# Mutating a nanobody against a bacterial GP-PDE domain-containing protein

The target, a bacterial GP-PDE domain-containing protein or one domain of it, has the sequence: MALPRVDLPRLMAHRGLSAHAPENTLAAIRAAHAAGFEWVELDVQLLGDGTPVIWHDPGMRRCSDGRGKLSKLRLEQAREFDVGAWFADGFRGERMATLDETLAVMAELGMGLNLELKVARGRDPEALAESAIPRLLEALPYERRLVSSFSPAALEHSRSLADASSLALGVLCESLPRGWQAQVDAIQAYSIHCDWKRLKEKRARQISEAGIALLCYTANDPLAFKSRWDWGVAGVISDDPGRFIAAGISQQ

The starting binder is a nanobody with the sequence: QVQLVESGGGSVQAGGSLRLSCAASGRTFDIMWLAWFRQAPGKERENVAVINWILGITYYAESVKGRFTISRDNAKNTVYLQMNSLKPEDTAVYYCAALEGRRPDDIGPDDFDYWGQGTQVTVSS

Backbone model:
């Protein structure tokens, strides 16, 4: 039997609508929804106390007024930081979102989530999956959830927690390695997510012909990307997906 | 059903200005994006400017950046295209189009859900 269909769109907002709101925040998710996008990609990591939070970097500096590493913070400390003002004054007061808060908003809005298990150097990929996967399964239906990672260990553990009929997994890579089919087979991956600039036509067609959904990140230039649609790419993960609307690509 | 009616077209000398209006009526609350397209004789229809109905985020074709401004008047359900520093190359039929959100489909100019009938803009040298 074929696996159930995930309702993947052509256009997915990278870390929320991150060209127009601070990345990986509730504000960025709400902005994506308000702009008419149905799916976001978000990064999840654990704080030092084990709380799953939506955050890309191993530290606080780039996207907040805070300092230090996530691995050294408790939730109450992390929530003291402003994670919006770095982007624009209108977002002052934004707080780091927990996975639980994020999933509640996603469910309220009926949105789809590509949740990246972000494994920073030295961090435990299995602990991250143990924390994130049960929460995701409880909050969103199959057709509105996808888990992706660069970490084979995170993906393997995620599969041990939920079979392929319960959870779609995506393999993240920069360039598609020659052994890609073995990786896909080992975890029964639904999708492959790769750097659009490193994608070659032959490889894209091979993936599409194998029935694997191919997504590309981070695609922000619809003209430069245009030929990849013909190669069988199913969708893009973009900081500014409205540029694709302007170029005539709908998220339908 | 949404209906779109363009107005404000006409003839103008190069360097002049025109303002196009697009009045939306009917069930407009599902519209997420409004756009202006144009089609010159013998050419494909091309996007000129796009505005997000809710957030007001705008995008412009490179050929019109700095000269054209898209805007919306919420009270009138109307979208405008202010066209300044007009060039003969801007001569075309201009169309207003609307896209309902939450539709993960391929799109070209024909994939917008609703279209106006068009208004002619002629720029003489």

Numbering runs sequentially along each chain and follows no antibody scheme. Structures and effects on binding alike are computed estimates, plausible perhaps, but never measured.

The site spans two target stretches, around Ala35 and Ile245. In the starting design, binder Trp33 in CDR1 bridges them, while Tyr59 in CDR2 hydrogen-bonds to target His20 and Asp240. CDR3 reaches target His33, Arg10 and the C-terminal tail. Each candidate mutates the current lead, meaning the best binder so far.

## 1. p.Gly101Pro and p.Asp111Asn

With p.Gly101Pro and p.Asp111Asn in CDR3, computed binding goes up, and the candidate becomes the current lead. Binder Gly101 grazes target Gly36, whereas neither new residue holds a contact, and binder Asn52 loses its hydrogen bond to the target Ala35 backbone. The contacts do not explain the gain; a stiffer loop or the removal of a negative charge may contribute.

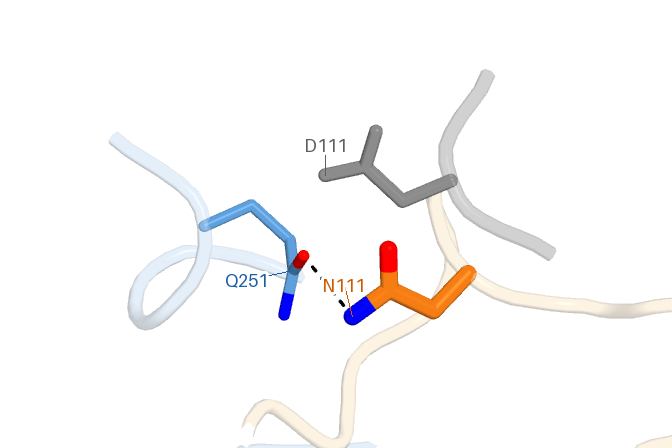
The p.Asp111Asn mutation near target Gln251, with the old side chain gray, the new one orange and the target blue. Here and below, any dashes link polar atoms that lie close in one sampled model; the text counts only contacts that most of the models share.

## 2. p.Phe112Trp

The CDR3 mutation p.Phe112Trp is computed to be favorable and is carried forward. Phenylalanine rests against target Ile245, while tryptophan meets target Ile249 instead. The larger ring plausibly reaches hydrophobic surface farther along the tail.

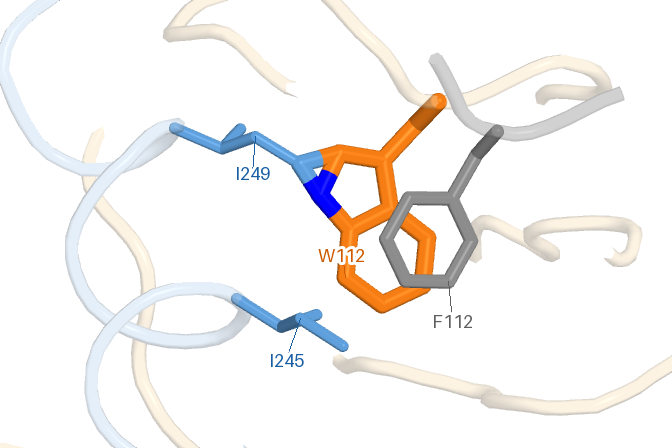
The p.Phe112Trp mutation beside target Ile245 and Ile249.

## 3. p.Asn52Val and p.Pro109Ile

Combining p.Asn52Val in CDR2 with p.Pro109Ile in CDR3 leaves computed binding about the same, so neither is kept. Valine lies against target Ala35 just as asparagine does. Binder position 109 exchanges glancing contacts with target Gly248 and Ile249 for equally faint ones with Ile249, Gln251 and Gln252. The added hydrophobic surface apparently finds little to cover.

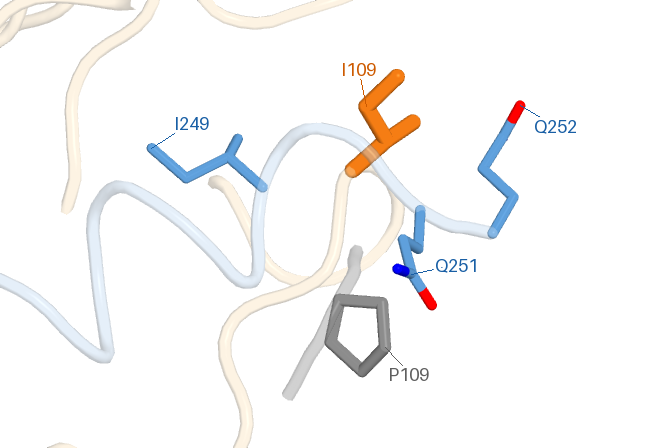
The p.Pro109Ile mutation near target Ile249, Gln251 and Gln252, with the old binder laid onto the new pose.

## 4. p.Ile31Thr

In CDR1, p.Ile31Thr is computed to be roughly neutral, and the current lead stands. Neither side chain engages the target consistently, but the pose shifts. Binder Leu99 gains contact with target Ile245, and binder Pro101 replaces Met32 against target Gly36, changes that may offset one another.

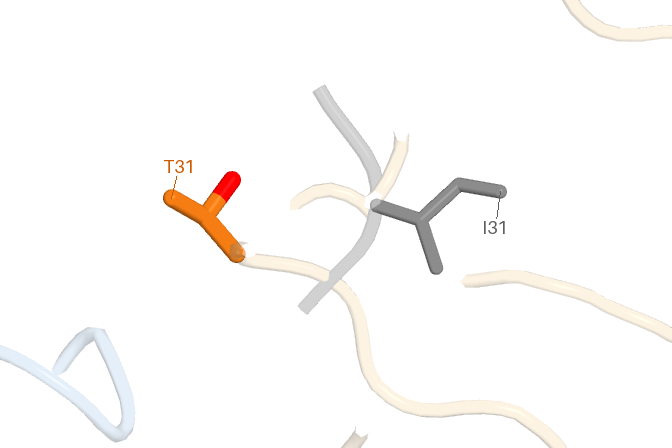
The p.Ile31Thr mutation, with the old binder laid onto the new pose and no target residue close enough to draw.

## 5. p.Pro104Arg and p.Ile107Pro

Computed binding goes up with p.Pro104Arg and p.Ile107Pro, and both CDR3 mutations are retained. Binder Pro104 only skims target Arg10, whereas the new arginine lies against target Asp7, whose negative charge may suit it. Binder position 107 gives up a faint contact with target Leu11.

The pose also moves, restoring the hydrogen bond from binder Asn52 to the target Ala35 backbone and bringing binder Ile54 onto target Ala34. Neither mutation can be credited alone.

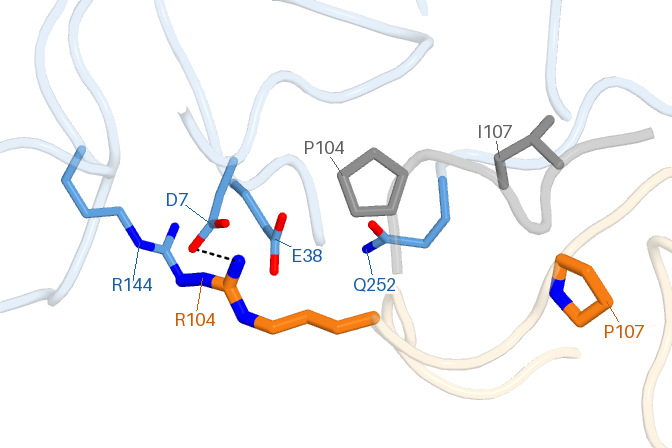
The p.Pro104Arg and p.Ile107Pro mutations with target Asp7, Glu38, Arg144 and Gln252, the old binder laid onto the new pose.

## 6. p.Arg102Leu

After p.Arg102Leu in CDR3, computed binding is essentially unchanged, and arginine stays. In the current lead it contacts target Gln251; leucine, in a shifted pose, settles against target Phe37 and Ile245. Binder Arg104 also picks up target Leu8. Leucine's hydrophobic contacts seem worth about as much as the arrangement they replace.

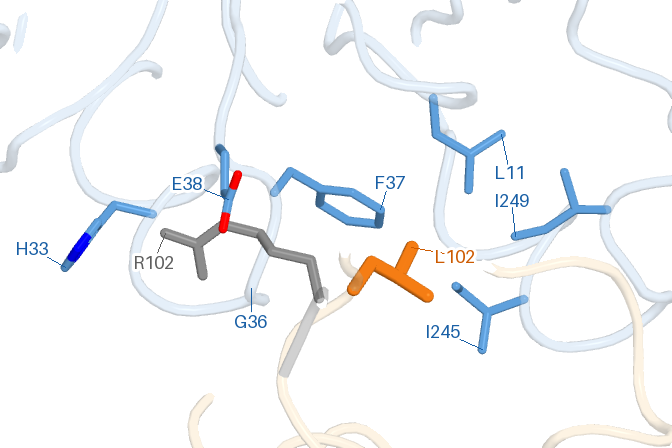
The p.Arg102Leu mutation among target residues including Phe37, Glu38 and Ile245.

## 7. p.Ile31Thr

Tried on the current lead, p.Ile31Thr is computed to be favorable and is adopted. Isoleucine has no lasting contact, and the smaller, polar threonine just brushes target Ala34. Binder Pro101 takes over from Met32 at target Gly36, while binder Asn52 loses its hydrogen bond and binder Ile54 leaves target Ala34.

These contacts offer no clear explanation. The contrast with candidate 4 suggests that the effect depends on the surrounding sequence and pose.

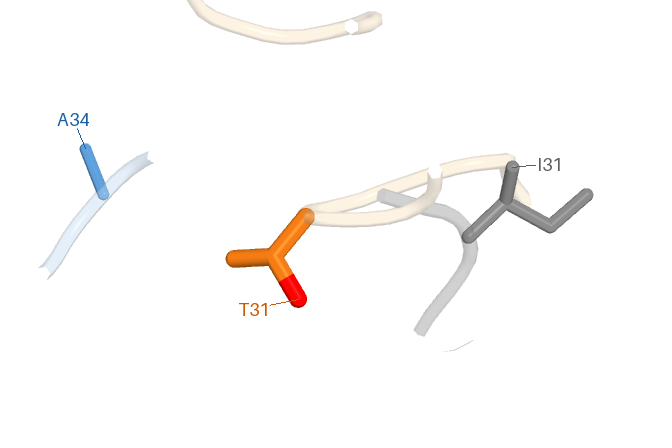
The p.Ile31Thr mutation beside target Ala34, with the old binder laid onto the new pose.

## 8. p.Asn52Asp and p.Tyr59Val

With p.Asn52Asp and p.Tyr59Val in CDR2, computed binding goes down sharply, and the pair is discarded. In the current lead, Asn52 touches target Ala35, while binder Tyr59 hydrogen-bonds to target Asp240 and covers Gly242, Arg243 and Ala246. The candidate cannot be placed reliably. Valine lacks tyrosine's ring and hydroxyl, and aspartate brings charge to a largely nonpolar spot; either could be responsible.

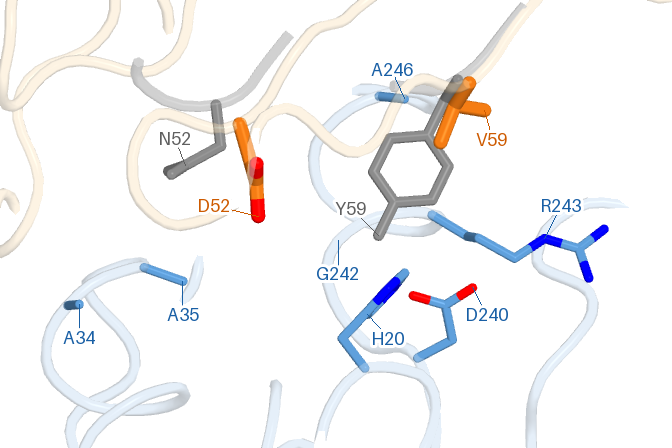
The p.Tyr59Val and p.Asn52Asp mutations laid onto the earlier pose, near target residues including His20, Ala35, Asp240 and Arg243.

## 9. p.Thr31Ile and p.Glu100Asn

When the CDR1 reversion p.Thr31Ile accompanies p.Glu100Asn in CDR3, computed binding goes up, and both enter the current lead. Binder position 31 loses its light touch on target Ala34, and position 100 has no stable contact before or after. Elsewhere, binder Met32 regains target Gly36, and binder Arg102 gains target Glu38. Removing a negative charge may ease the loop's approach to that glutamate, although the two mutations are not separated here.

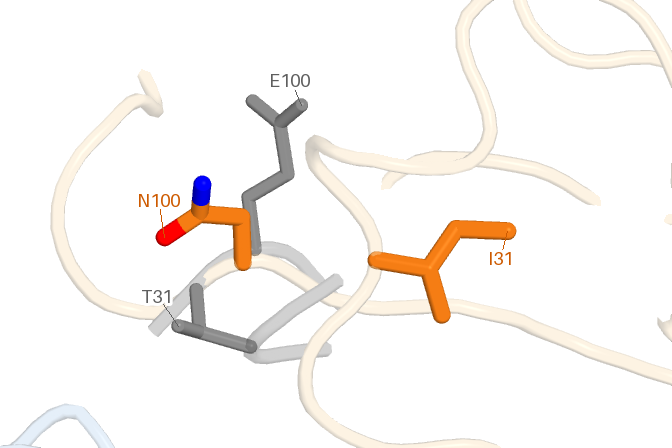
The p.Thr31Ile and p.Glu100Asn mutations, with the old binder laid onto the new pose and no target residue within drawing range.

## 10. p.Trp33Thr

The CDR1 mutation p.Trp33Thr is computed to be strongly unfavorable and is dropped. Tryptophan hydrogen-bonds to the target Ala35 backbone and lies across target Phe37, Gly242 and Ile245. With threonine, no dependable arrangement of the complex emerges. This single mutation isolates the importance of binder Trp33: a short side chain presumably cannot span the hydrophobic surface while reaching the backbone.

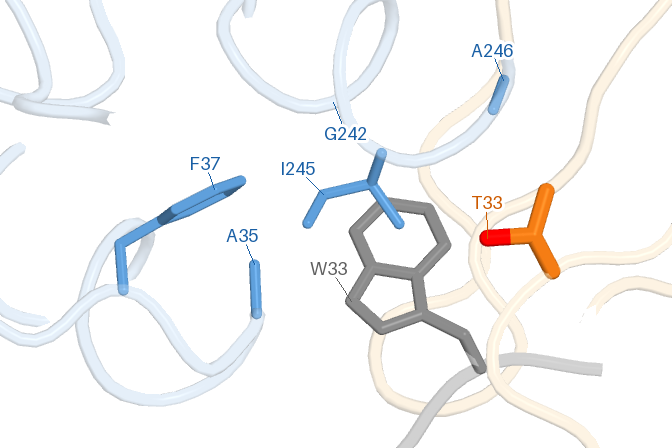
The p.Trp33Thr mutation with target Ala35, Phe37, Gly242, Ile245 and Ala246.

## 11. p.Leu99Val and p.Arg102Gly

Under p.Leu99Val and p.Arg102Gly in CDR3, computed binding goes down steeply, leaving the current lead in place. Leucine sits against target Ile245, which the shorter valine scarcely reaches. Binder Arg102 by now hydrogen-bonds to the backbone of target His33 and Phe37 and contacts Gly36 and Glu38; glycine keeps only traces of those last contacts.

Binder Asn111 also loses its packing against target Ser250. New contacts, including binder Pro101 and Trp112 on target Ile245, apparently fail to compensate for the shortened side chains.

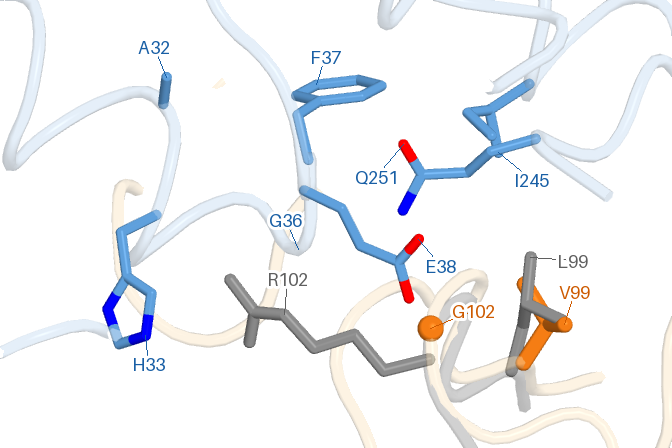
The p.Arg102Gly and p.Leu99Val mutations among target residues including His33, Phe37, Glu38 and Ile245.

## 12. p.Trp33Lys and p.Ile57Thr

Together, p.Trp33Lys in CDR1 and p.Ile57Thr in CDR2 are computed to be highly unfavorable and are not retained. The current lead uses Trp33 between target Phe37 and Ile245, and binder Ile57 against target His20; the candidate's placement is uncertain. Flexible, charged lysine is probably a poor substitute for a flat aromatic ring, though the threonine may add to the loss.

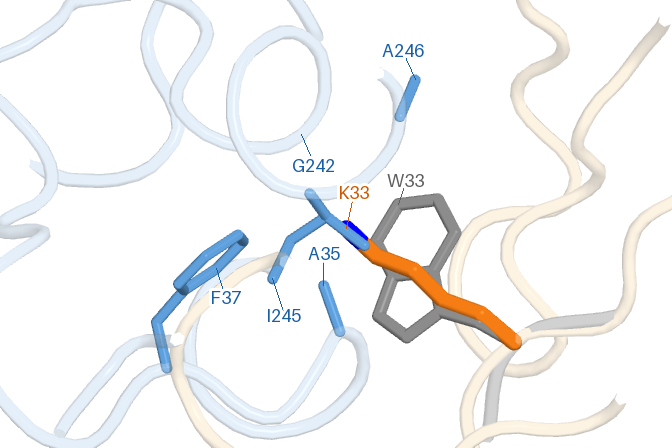
The p.Trp33Lys mutation laid onto the earlier pose, with target Ala35, Phe37, Gly242, Ile245 and Ala246.

## 13. p.Asn52Pro and p.Arg102Gly

Pairing p.Asn52Pro with p.Arg102Gly sends computed binding far down, so the current lead is kept. Binder Asn52 only grazes target Ala34 and Ala35, whereas binder Arg102 bonds to the target backbone. No trustworthy pose is available for comparison. Glycine cannot supply arginine's side-chain hydrogen bonds, and proline may also distort CDR2.

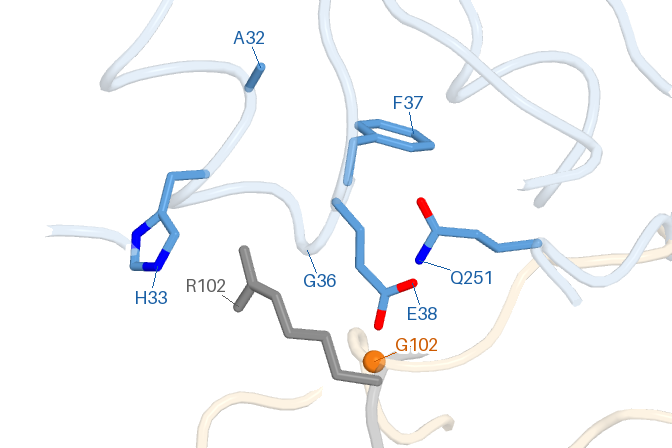
The p.Arg102Gly mutation laid onto the earlier pose, near target residues including His33, Gly36, Phe37 and Glu38.

## 14. p.Asn52Gly and p.Asn111Gln

The combination of p.Asn52Gly and p.Asn111Gln is computed to be very unfavorable and is set aside. Binder Asn111 hydrogen-bonds to the backbone of target Gly248, and the longer glutamine extends this to Ile249 and Ser250. In CDR2, however, position 52 loses its faint contacts, binder Leu55 leaves target Ala35, and binder Tyr59 loses its hydrogen bond to target His20. Glycine may loosen CDR2 at a cost that extra bonds to the tail cannot repay.

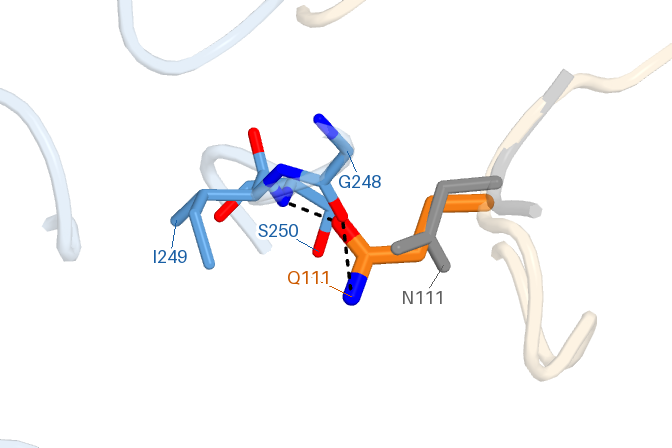
The p.Asn111Gln mutation beside target Gly248, Ile249 and Ser250.

## 15. p.Trp33Asn and p.Arg102Phe

With p.Trp33Asn and p.Arg102Phe, computed binding goes down greatly, and neither is carried forward. Both original residues hydrogen-bond to the target backbone between His33 and Phe37, and the mutated binder finds no convincing position. Asparagine lacks tryptophan's broad face, and the phenylalanine ring has no hydrogen-bond donor, so both changes could weaken the predicted interface.

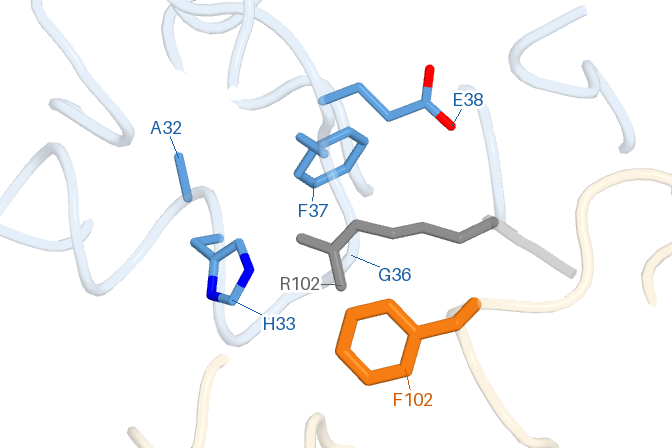
The p.Arg102Phe mutation with target Ala32, His33, Gly36, Phe37 and Glu38.

## 16. p.Pro101Val and p.Arg102Gly

The adjacent CDR3 mutations p.Pro101Val and p.Arg102Gly are computed to be unfavorable, and the current lead remains. Proline's contact with target Gly36 and arginine's bonds to the target backbone disappear, with neither replacement holding on to the target. Binder Asn52 gains contact with target Ala35, seemingly too little to offset the release of this segment.

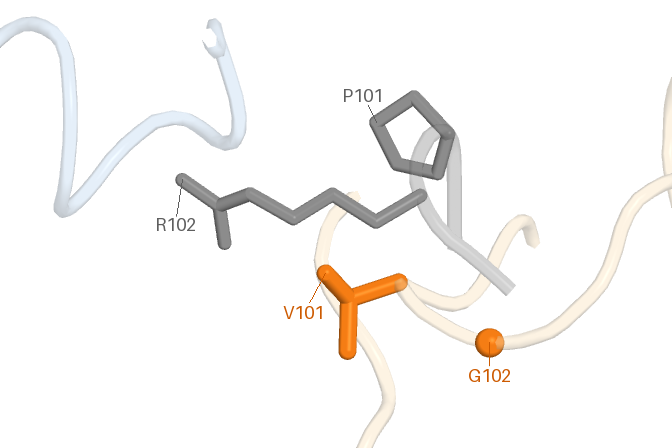
The p.Arg102Gly and p.Pro101Val mutations, with the old binder laid onto the new pose and no target residue near enough to show.

## The resulting design

Candidate 9 is the best design overall, with computed binding far above that of the start. Its sequence is: QVQLVESGGGSVQAGGSLRLSCAASGRTFDIMWLAWFRQAPGKERENVAVINWILGITYYAESVKGRFTISRDNAKNTVYLQMNSLKPEDTAVYYCAALNPRRRDDPGPDNWDYWGQGTQVTVSS

It carries p.Glu100Asn, p.Gly101Pro, p.Pro104Arg, p.Ile107Pro, p.Asp111Asn and p.Phe112Trp, all in CDR3. In its confidently predicted interface, binder Pro101, Arg104 and Asn111 meet target Gly36, Gln252 and Gly248, respectively. The other mutations may act indirectly, if at all.

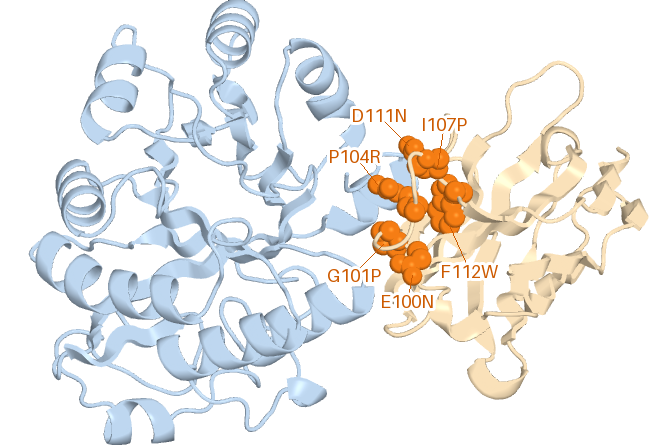
The whole final complex, with the target pale blue, the binder pale orange and side chains that differ from the start as orange spheres.

## What the target wants from a binder

The predictions favor tryptophan at binder position 33, combining a broad ring over target Phe37 and Ile245 with a hydrogen bond to the target backbone. They also favor binder Tyr59, whose hydroxyl-bearing ring reaches target His20 and Asp240, and binder Arg102, a long hydrogen-bond donor to the backbone of target His33 and Phe37. Support for these two comes from paired mutations, and leucine is tolerated at 102 in an earlier pose lacking those bonds.

Around this core, the favored design keeps nonpolar side chains at binder positions 32, 50, 55, 57, 99 and 101, tryptophan at 112, and neutral asparagines in place of acids at 100 and 111. The predictions argue against small or charged replacements for binder Trp33 and, less directly, against shortening 59, 99 or 102, or placing aspartate, proline or glycine at 52. They also disfavor gaining hydrogen bonds to the target's tail at the expense of contacts in the core.